# Mutating a minibinder against an FHA domain-containing protein

The target is an FHA domain-containing protein from a Planctomycetota bacterium.

Target sequence: MSTETWILKDFFVQFGRMPKEEFLEKFDGGFLLVRFRDTPPLVVSLLRDPKFQLLIGSDEDCDLDFIGDPTLDPEHCKLVYHEGFKGWTVEDLDTSFGTHLDGDRLSAARPTLLRNRSVFKPGGGLTELQFYEAESLQARIAQSGVTRSLKRNKAPKDEGE

Starting binder: QKKKTLFERTYGDDMTPEEQRLYDKSIKLYKKSKGKSPEDIKELIKIWDELVKLAKERVAKQQ

Computed backbone of the complex, before any changes:
Amino acid sequence: MSTETWILKDFFVQFGRMPKEEFLEKFDGGFLLVRFRDTPPLVVSLLRDPKFQLLIGSDEDCDLDFIGDPTLDPEHCKLVYHEGFKGWTVEDLDTSFGTHLDGDRLSAARPTLLRNRSVFKPGGGLTELQFYEAESLQARIAQSGVTRSLKRNKAPKDEGE
Amino acid sequence: QKKKTLFERTYGDDMTPEEQRLYDKSIKLYKKSKGKSPEDIKELIKIWDELVKLAKERVAKQQ
């Protein structure tokens, strides 16, 4: 069992028109929307598994390895699923620049609950991760799919210029 | 050996020789300095910017 990662545009192409019930049957966990420097935004799946965790940091061996962010410690923060309340927490691993959750610096070594659309930023602000419950992400990509479909059908940009 | 890096998951595991060289250089520099030297921080940023530029160009050509 492992997380999967997509470029956001590819995730949208692949799943943006999937019916909601089918999407939620396929993805029964959560997601991170990842923004990191000039790389394309990424979508990372989060599993509802008692053993699930993601190590985030600048070390190549991390589950999410942000080598290009020098403000991250090698092992910076971790995200953990908790079966007891069926939710995810993020925990700063006592790092130099800390981890900020929705603007607040986390206390080191204390897991903090991620709420739908919570944004956490390990380090100095070059790396941003936003937590989505699966239904919330599905709603966002389904709306984008409708918008893009309408643009293509009515007035392709290349032809209008 | 087992887990793909985020770079490989984003841009594939078919890095060009220059991409591989830049990636390896960044790993070595980060491990040597642990990201603390101001000069090394600047160099890491430059390496990563070039690496991402090359990877985006490669992926765009594959479409």
């Amino acid at each position: 069992m492992s997380t999967e990662t997509w470029i956001l545009k590819d995730f949208f192409v692949q799943f943006g028109r999937m019916p909601k019930e089918e999407f939620l049957e396929k993805f029964d966990g959560g997601f991170l929307l990842v923004r990191f420097r000039d790389t394309p935004p990424l979508v990372v799946s989060l599993l509802r598994d008692p053993k699930f965790q993601l190590l985030i940091g600048s070390d190549e061996d991390c589950d999410l390895d942000f080598i290009g962010d020098p403000t991250l410690d090698p092992e910076h923060c971790k995200l953990v699923y908790h079966e007891g309340f069926k939710g995810w927490t993020v925990e700063d691993l006592d790092t130099s620049f800390g981890t900020h959750l929705d603007g607040d610096r986390l206390s080191a070594a204390r897991p903090t609950l991620l709420r739908n659309r919570s944004v956490f930023k390990p380090g100095g602000g070059l790396t941003e991760l936003q937590f989505y419950e699966a239904e919330s992400l599905q709603a966002r990509i389904a709306q984008s799919g409708v918008t893009r479909s309408l643009k293509r059908n009515k007035a392709p940009k290349d032809e209008g210029e | 050996q087992k887990k793909k890096t985020l770079f490989e998951r984003t841009y594939g595991d078919d890095m060009t020789p220059e991409e591989q060289r830049l990636y390896d250089k960044s790993i070595k520099l980060y491990k040597k300095s642990k990201g603390k030297s101001p000069e090394d921080i600047k160099e890491l940023i430059k390496i990563w910017d070039e690496l991402v530029k090359l990877a985006k160009e490669r992926v765009a050509k594959q479409q």

Nothing here is measured in an assay: all structures and effects on binding are a model's predictions.

## Contacts across the binder's three helices

Q: What does I27V+D49F do to the starting design?

A: It brings a large predicted loss, so the start remains the incumbent, the best design so far. Binder I27, in helix 2, rests against target I67, while binder D49, in helix 3, forms a salt bridge with target R37. The mutant cannot be placed reliably on the target. Either the shorter valine or the missing negative charge could be responsible.

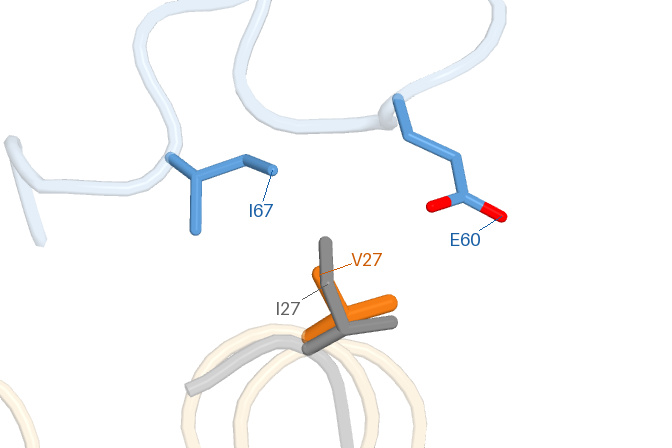
I27V near target E60 and I67, with the old side chain gray, the new one orange and target residues blue. Only one of the repeated predictions is pictured each time, with dashes for its possible hydrogen bonds; only those that persist from model to model count as bonds in the text.

Q: How does Y11T+Y23W fare?

A: Predicted affinity decreases sharply. The binder's Y11, in helix 1, lies against target P40, and its Y23, in helix 2, against target I67. No dependable binding mode emerges for the mutant. Removing one ring and enlarging the other may spoil both fits.

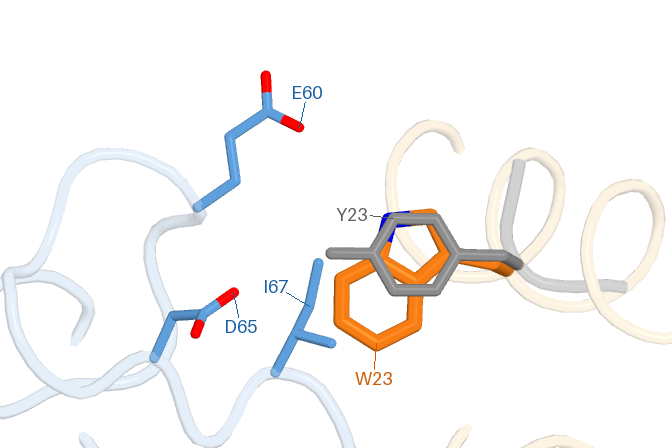
Y23W beside target E60, D65 and I67.

Q: What follows from L6N+K56W?

A: The predicted effect is strongly negative. Binder L6, in helix 1, touches target L42, D65 and F66, with a backbone hydrogen bond to D65. Binder K56, in helix 3, hydrogen-bonds to the backbone of target D38. The mutant's placement is uncertain, but asparagine probably suits the hydrophobic patch poorly, and tryptophan lacks lysine's flexible, charged tip.

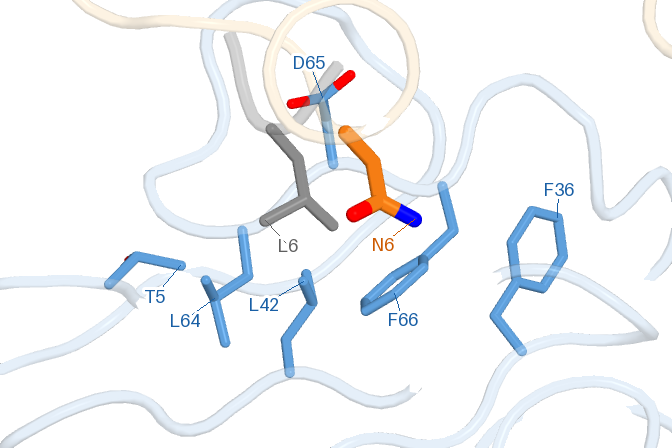
L6N with target L42, L64, D65 and F66.

Q: What about L51V?

A: It is predicted to be deleterious. Binder L51, in helix 3, has no persistent target contact, and the mutant's docking is unresolved, so contacts do not explain the result. Valine's lower helix propensity might unsettle the binder itself.

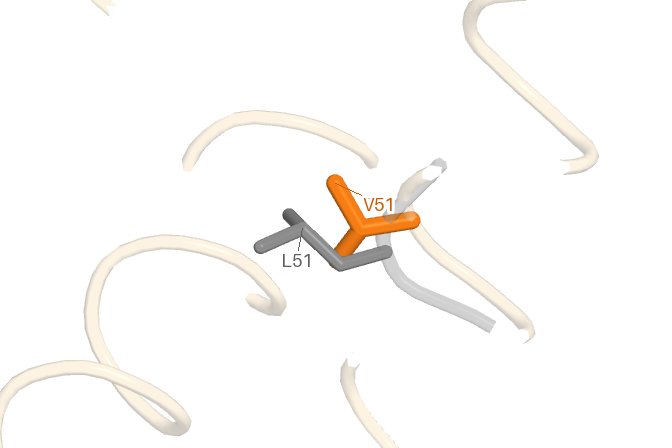
L51V, with no target residue near enough to draw.

Q: What is the effect of L6Q?

A: Predicted affinity decreases, and the model settles on no clear complex. This single mutation suggests that leucine's nonpolar surface suits target L42 and F66 better than a polar amide does.

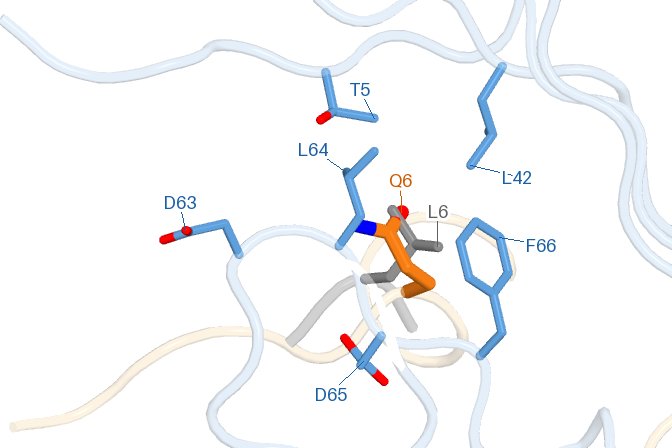
L6Q near target L42, D65 and F66.

Q: How does Y11H+I27T compare with the incumbent?

A: The predicted loss is large. The mutations put smaller or more polar side chains where the binder meets target P40 and I67. Poorer nonpolar packing is a plausible cause, although there is no trustworthy mutant complex to confirm it.

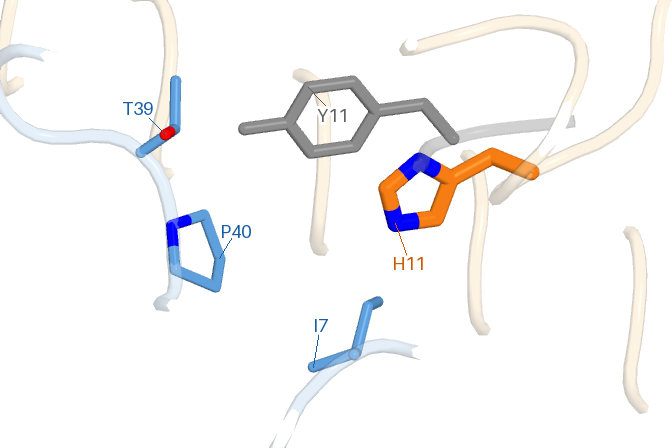
Y11H alongside target I7, T39 and P40.

Q: What happens with W48N?

A: The modelled interface deteriorates severely. From helix 3, binder W48 spreads across target F36, R37, I67 and G68, whereas the mutant finds no well-defined seat. Small, polar asparagine probably cannot cover the surface that the indole ring does.

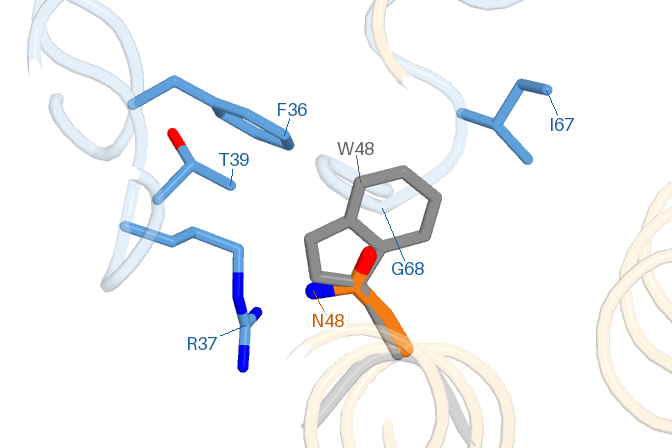
W48N, overlaid on the earlier design's pose, with target F36, R37, I67 and G68.

Q: And L6E+D49E?

A: This pair is predicted to be highly deleterious, leaving the binding mode in doubt. L6E puts a charge where leucine meets target L42 and F66, and may repel target D65. D49E keeps its charge, but its extra length could misalign the bridge to target R37. The start is still the incumbent.

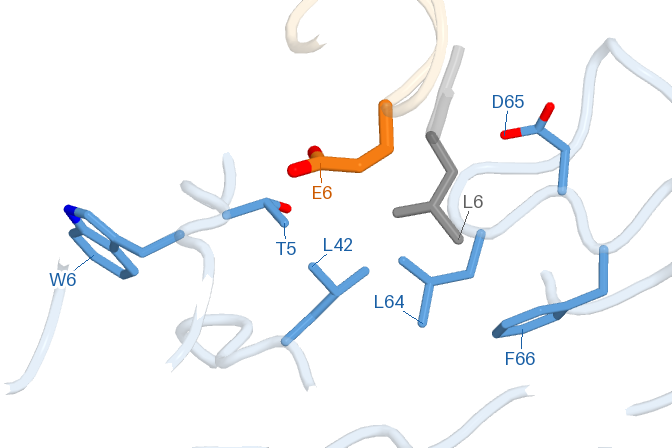
L6E, superimposed on the earlier design's pose, near target L42, D65 and F66.

Q: What does K2R+I27K do?

A: It yields a predicted gain and becomes the incumbent. Binder K27 keeps the contact with target I67 and also reaches target E60, forming a salt bridge. Lysine's hydrocarbon stem and charged tip seem suited to these neighbors. Binder position 2, in a loop, makes no lasting contact before or after, so the bridge is the likelier explanation, though neither mutation is tested alone.

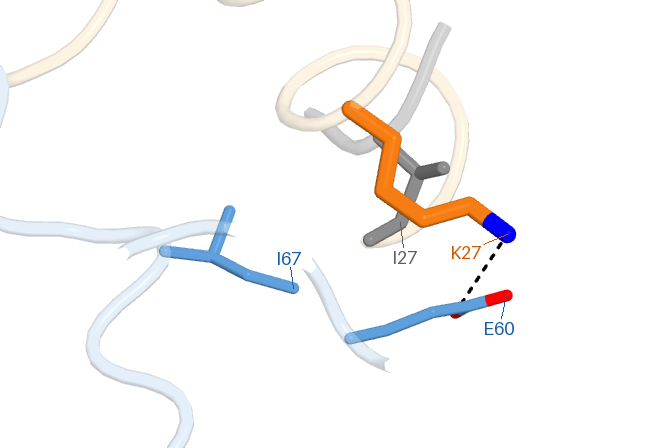
I27K with target E60 and I67.

## Helix 3 and the target loop around P70

Q: How does L44Y+D49I affect this incumbent?

A: Predicted affinity decreases steeply. Binder L44 sits against target P70, and binder D49 pairs with target R37 while lying near the like-charged target D38. The mutant has no reliable placement. Losing the bridge may outweigh any relief from repulsion, or tyrosine may crowd the loop.

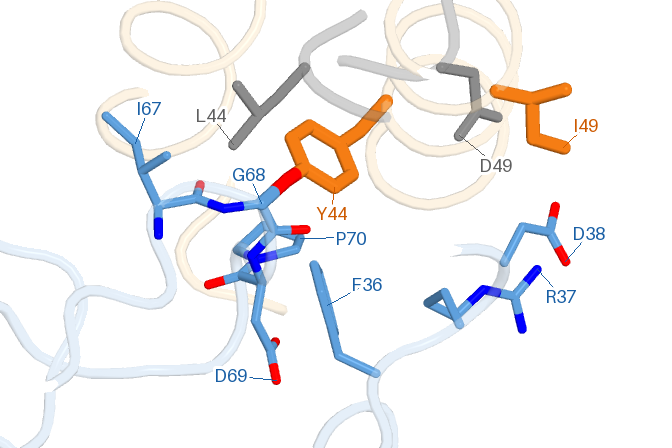
L44Y+D49I near target R37, D38, G68 and P70.

Q: What comes of I41Y?

A: The modelled interface improves, and the mutant takes over as incumbent. Binder I41 touches target P70, and the larger tyrosine extends to target T71 too. That broader coverage may explain the gain, even though binder I45 loses contact with target R37.

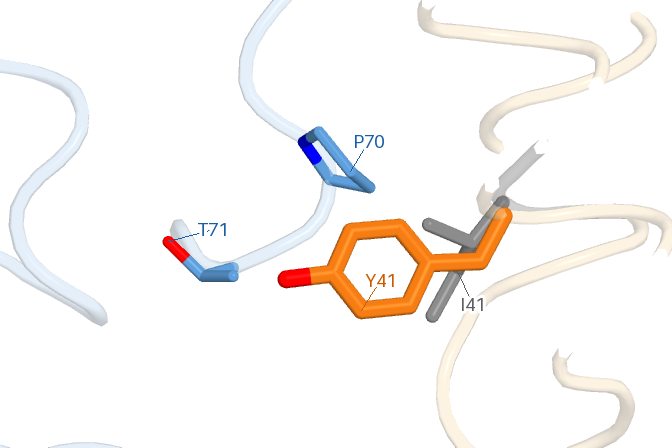
I41Y beside target P70 and T71.

Q: What does Y23H+L44F change?

A: It causes a large predicted loss. Binder F44 adds target G68 to its P70 contact, and binder T5 meets target D65. However, binder H23 loses tyrosine's hydrogen bond to target E60 and its packing against E60 and I67, while binder Y41 parts from target T71. Histidine may be too short here, though F44 could share the blame.

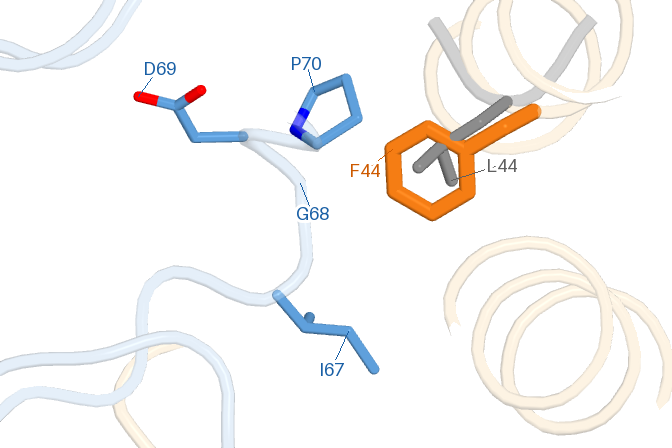
L44F with target I67, G68, D69 and P70.

Q: How does I45V turn out?

A: The predicted effect is strongly negative. Binder I45 now touches target P70, whereas valine touches target R37. The binder's T5 and Y30 gain contacts, but its Y23 loses the hydrogen bond to target E60, and its L6 and R9 stop packing against target D65 and T5, respectively. Trimming a single carbon appears to shift how the whole binder sits.

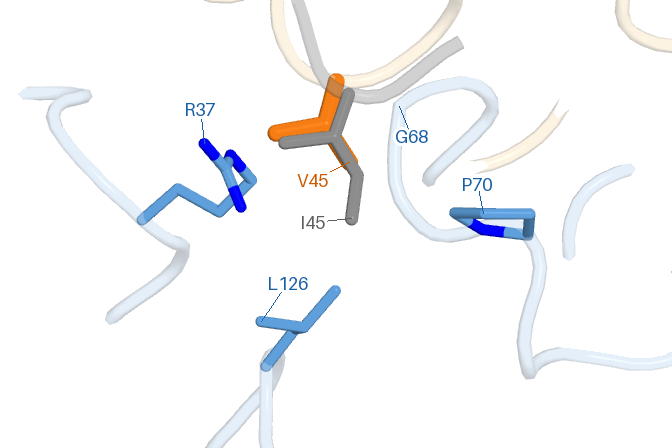
I45V among target R37, G68, P70 and L126.

Q: What is the result of Y41I+V52I?

A: Predicted affinity increases, giving a new incumbent. The restored binder I41 touches target P70 and F97 instead of P70 and T71. Binder V52 only grazes target D38 and T39, while the longer I52 settles against T39. Elsewhere, binder L6 trades target L42 for L64, and binder K27 leaves target I67. This mutant differs from the K2R+I27K incumbent only by V52I, which points to a benefit from fuller packing at binder position 52.

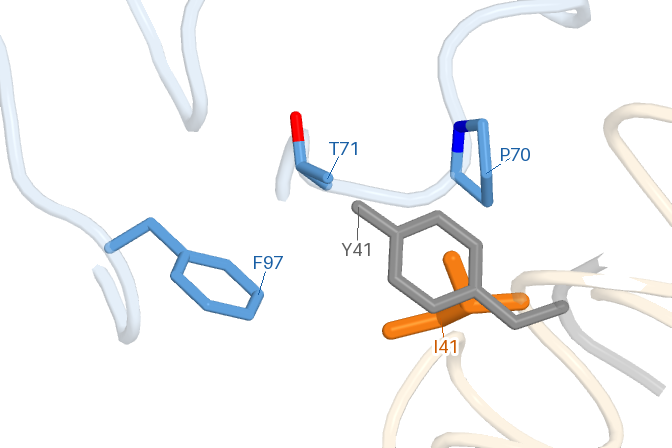
Y41I near target P70, T71 and F97.

## Helix 2 and its surroundings

Q: What happens with S26H+L44M?

A: The pair is predicted to be beneficial and is carried forward. In helix 2, binder S26 scarcely reaches target I67, but histidine lies against both I67 and G68. Flexible binder M44 retains the contact with target P70. Other packing is gained, including binder L6 on target L42, while binder R9 loses its hydrogen bonds to target T5 and D63. The histidine ring may fill spare room, but its contribution cannot be separated from methionine's.

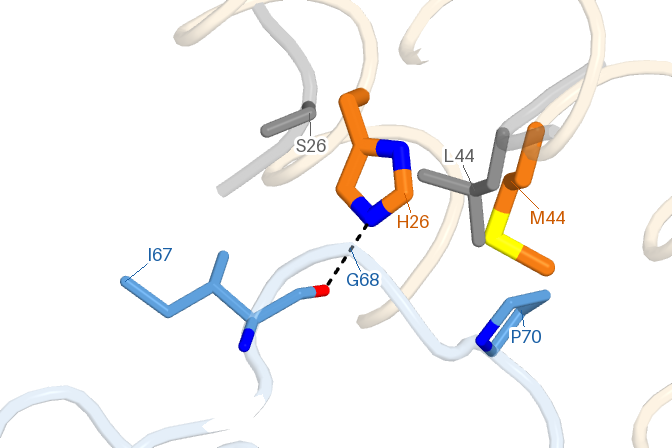
S26H+L44M with target I67, G68 and P70.

Q: How does P17E+G35N fare?

A: It is predicted to be roughly neutral, so the incumbent stays. Binder positions 17, in helix 2, and 35, in a loop, have no sustained target contact in either design, which probably explains the small effect.

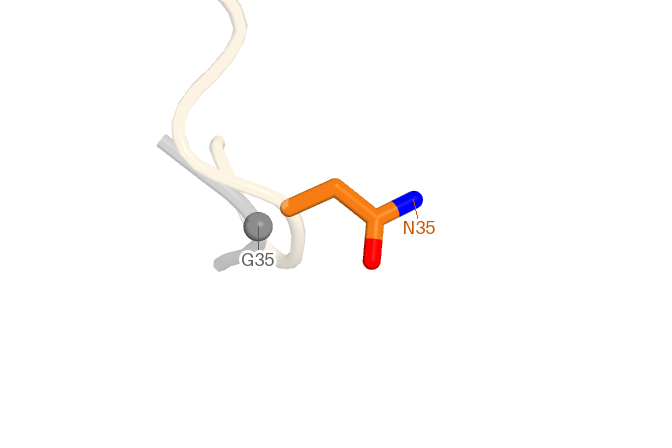
G35N, with no target residue within drawing range.

## The interface as a whole

The best design carries K2R+S26H+I27K+L44M+V52I. It shows a large predicted gain over the start, and its interface is modelled with confidence.

Final binder: QRKKTLFERTYGDDMTPEEQRLYDKHKKLYKKSKGKSPEDIKEMIKIWDELIKLAKERVAKQQ

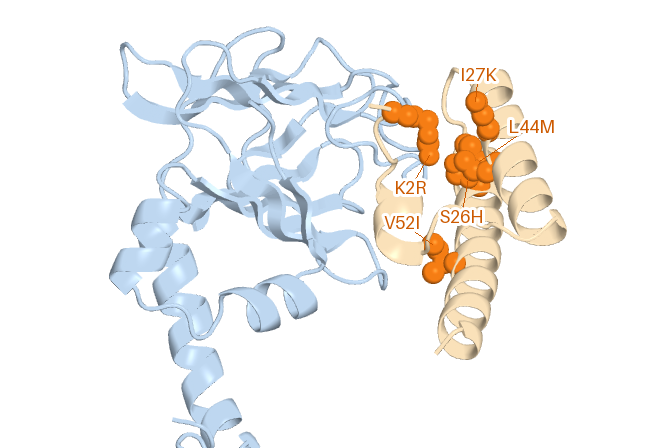
The final complex, with the target pale blue, the binder pale orange and side chains that differ from the start as orange spheres.

The predictions favor a binder that covers the target's loop from L64 to P70 with nonpolar surface. Single mutations give the clearest support to the binder's broad W48 ring over target F36, I67 and G68, its hydrophobic L6 against target L42 and F66, and its I45 beside target P70. Isoleucine is also favored at binder position 52, against target T39.

Paired mutations suggest, less directly, keeping binder Y11 on target P40, binder H26 on target I67 and G68, and binder M44 on target P70, where binder position 41 accepts isoleucine or tyrosine. Around this packing, the predictions favor complementary polar groups: binder Y23 and K27 for target E60, and binder D49 for target R37.

They disfavor polar side chains at binder positions 6 and 48, and valine at 45 or 51. Aromatic rings at 44 and replacements for D49 also warrant caution, although these appear only in double mutants.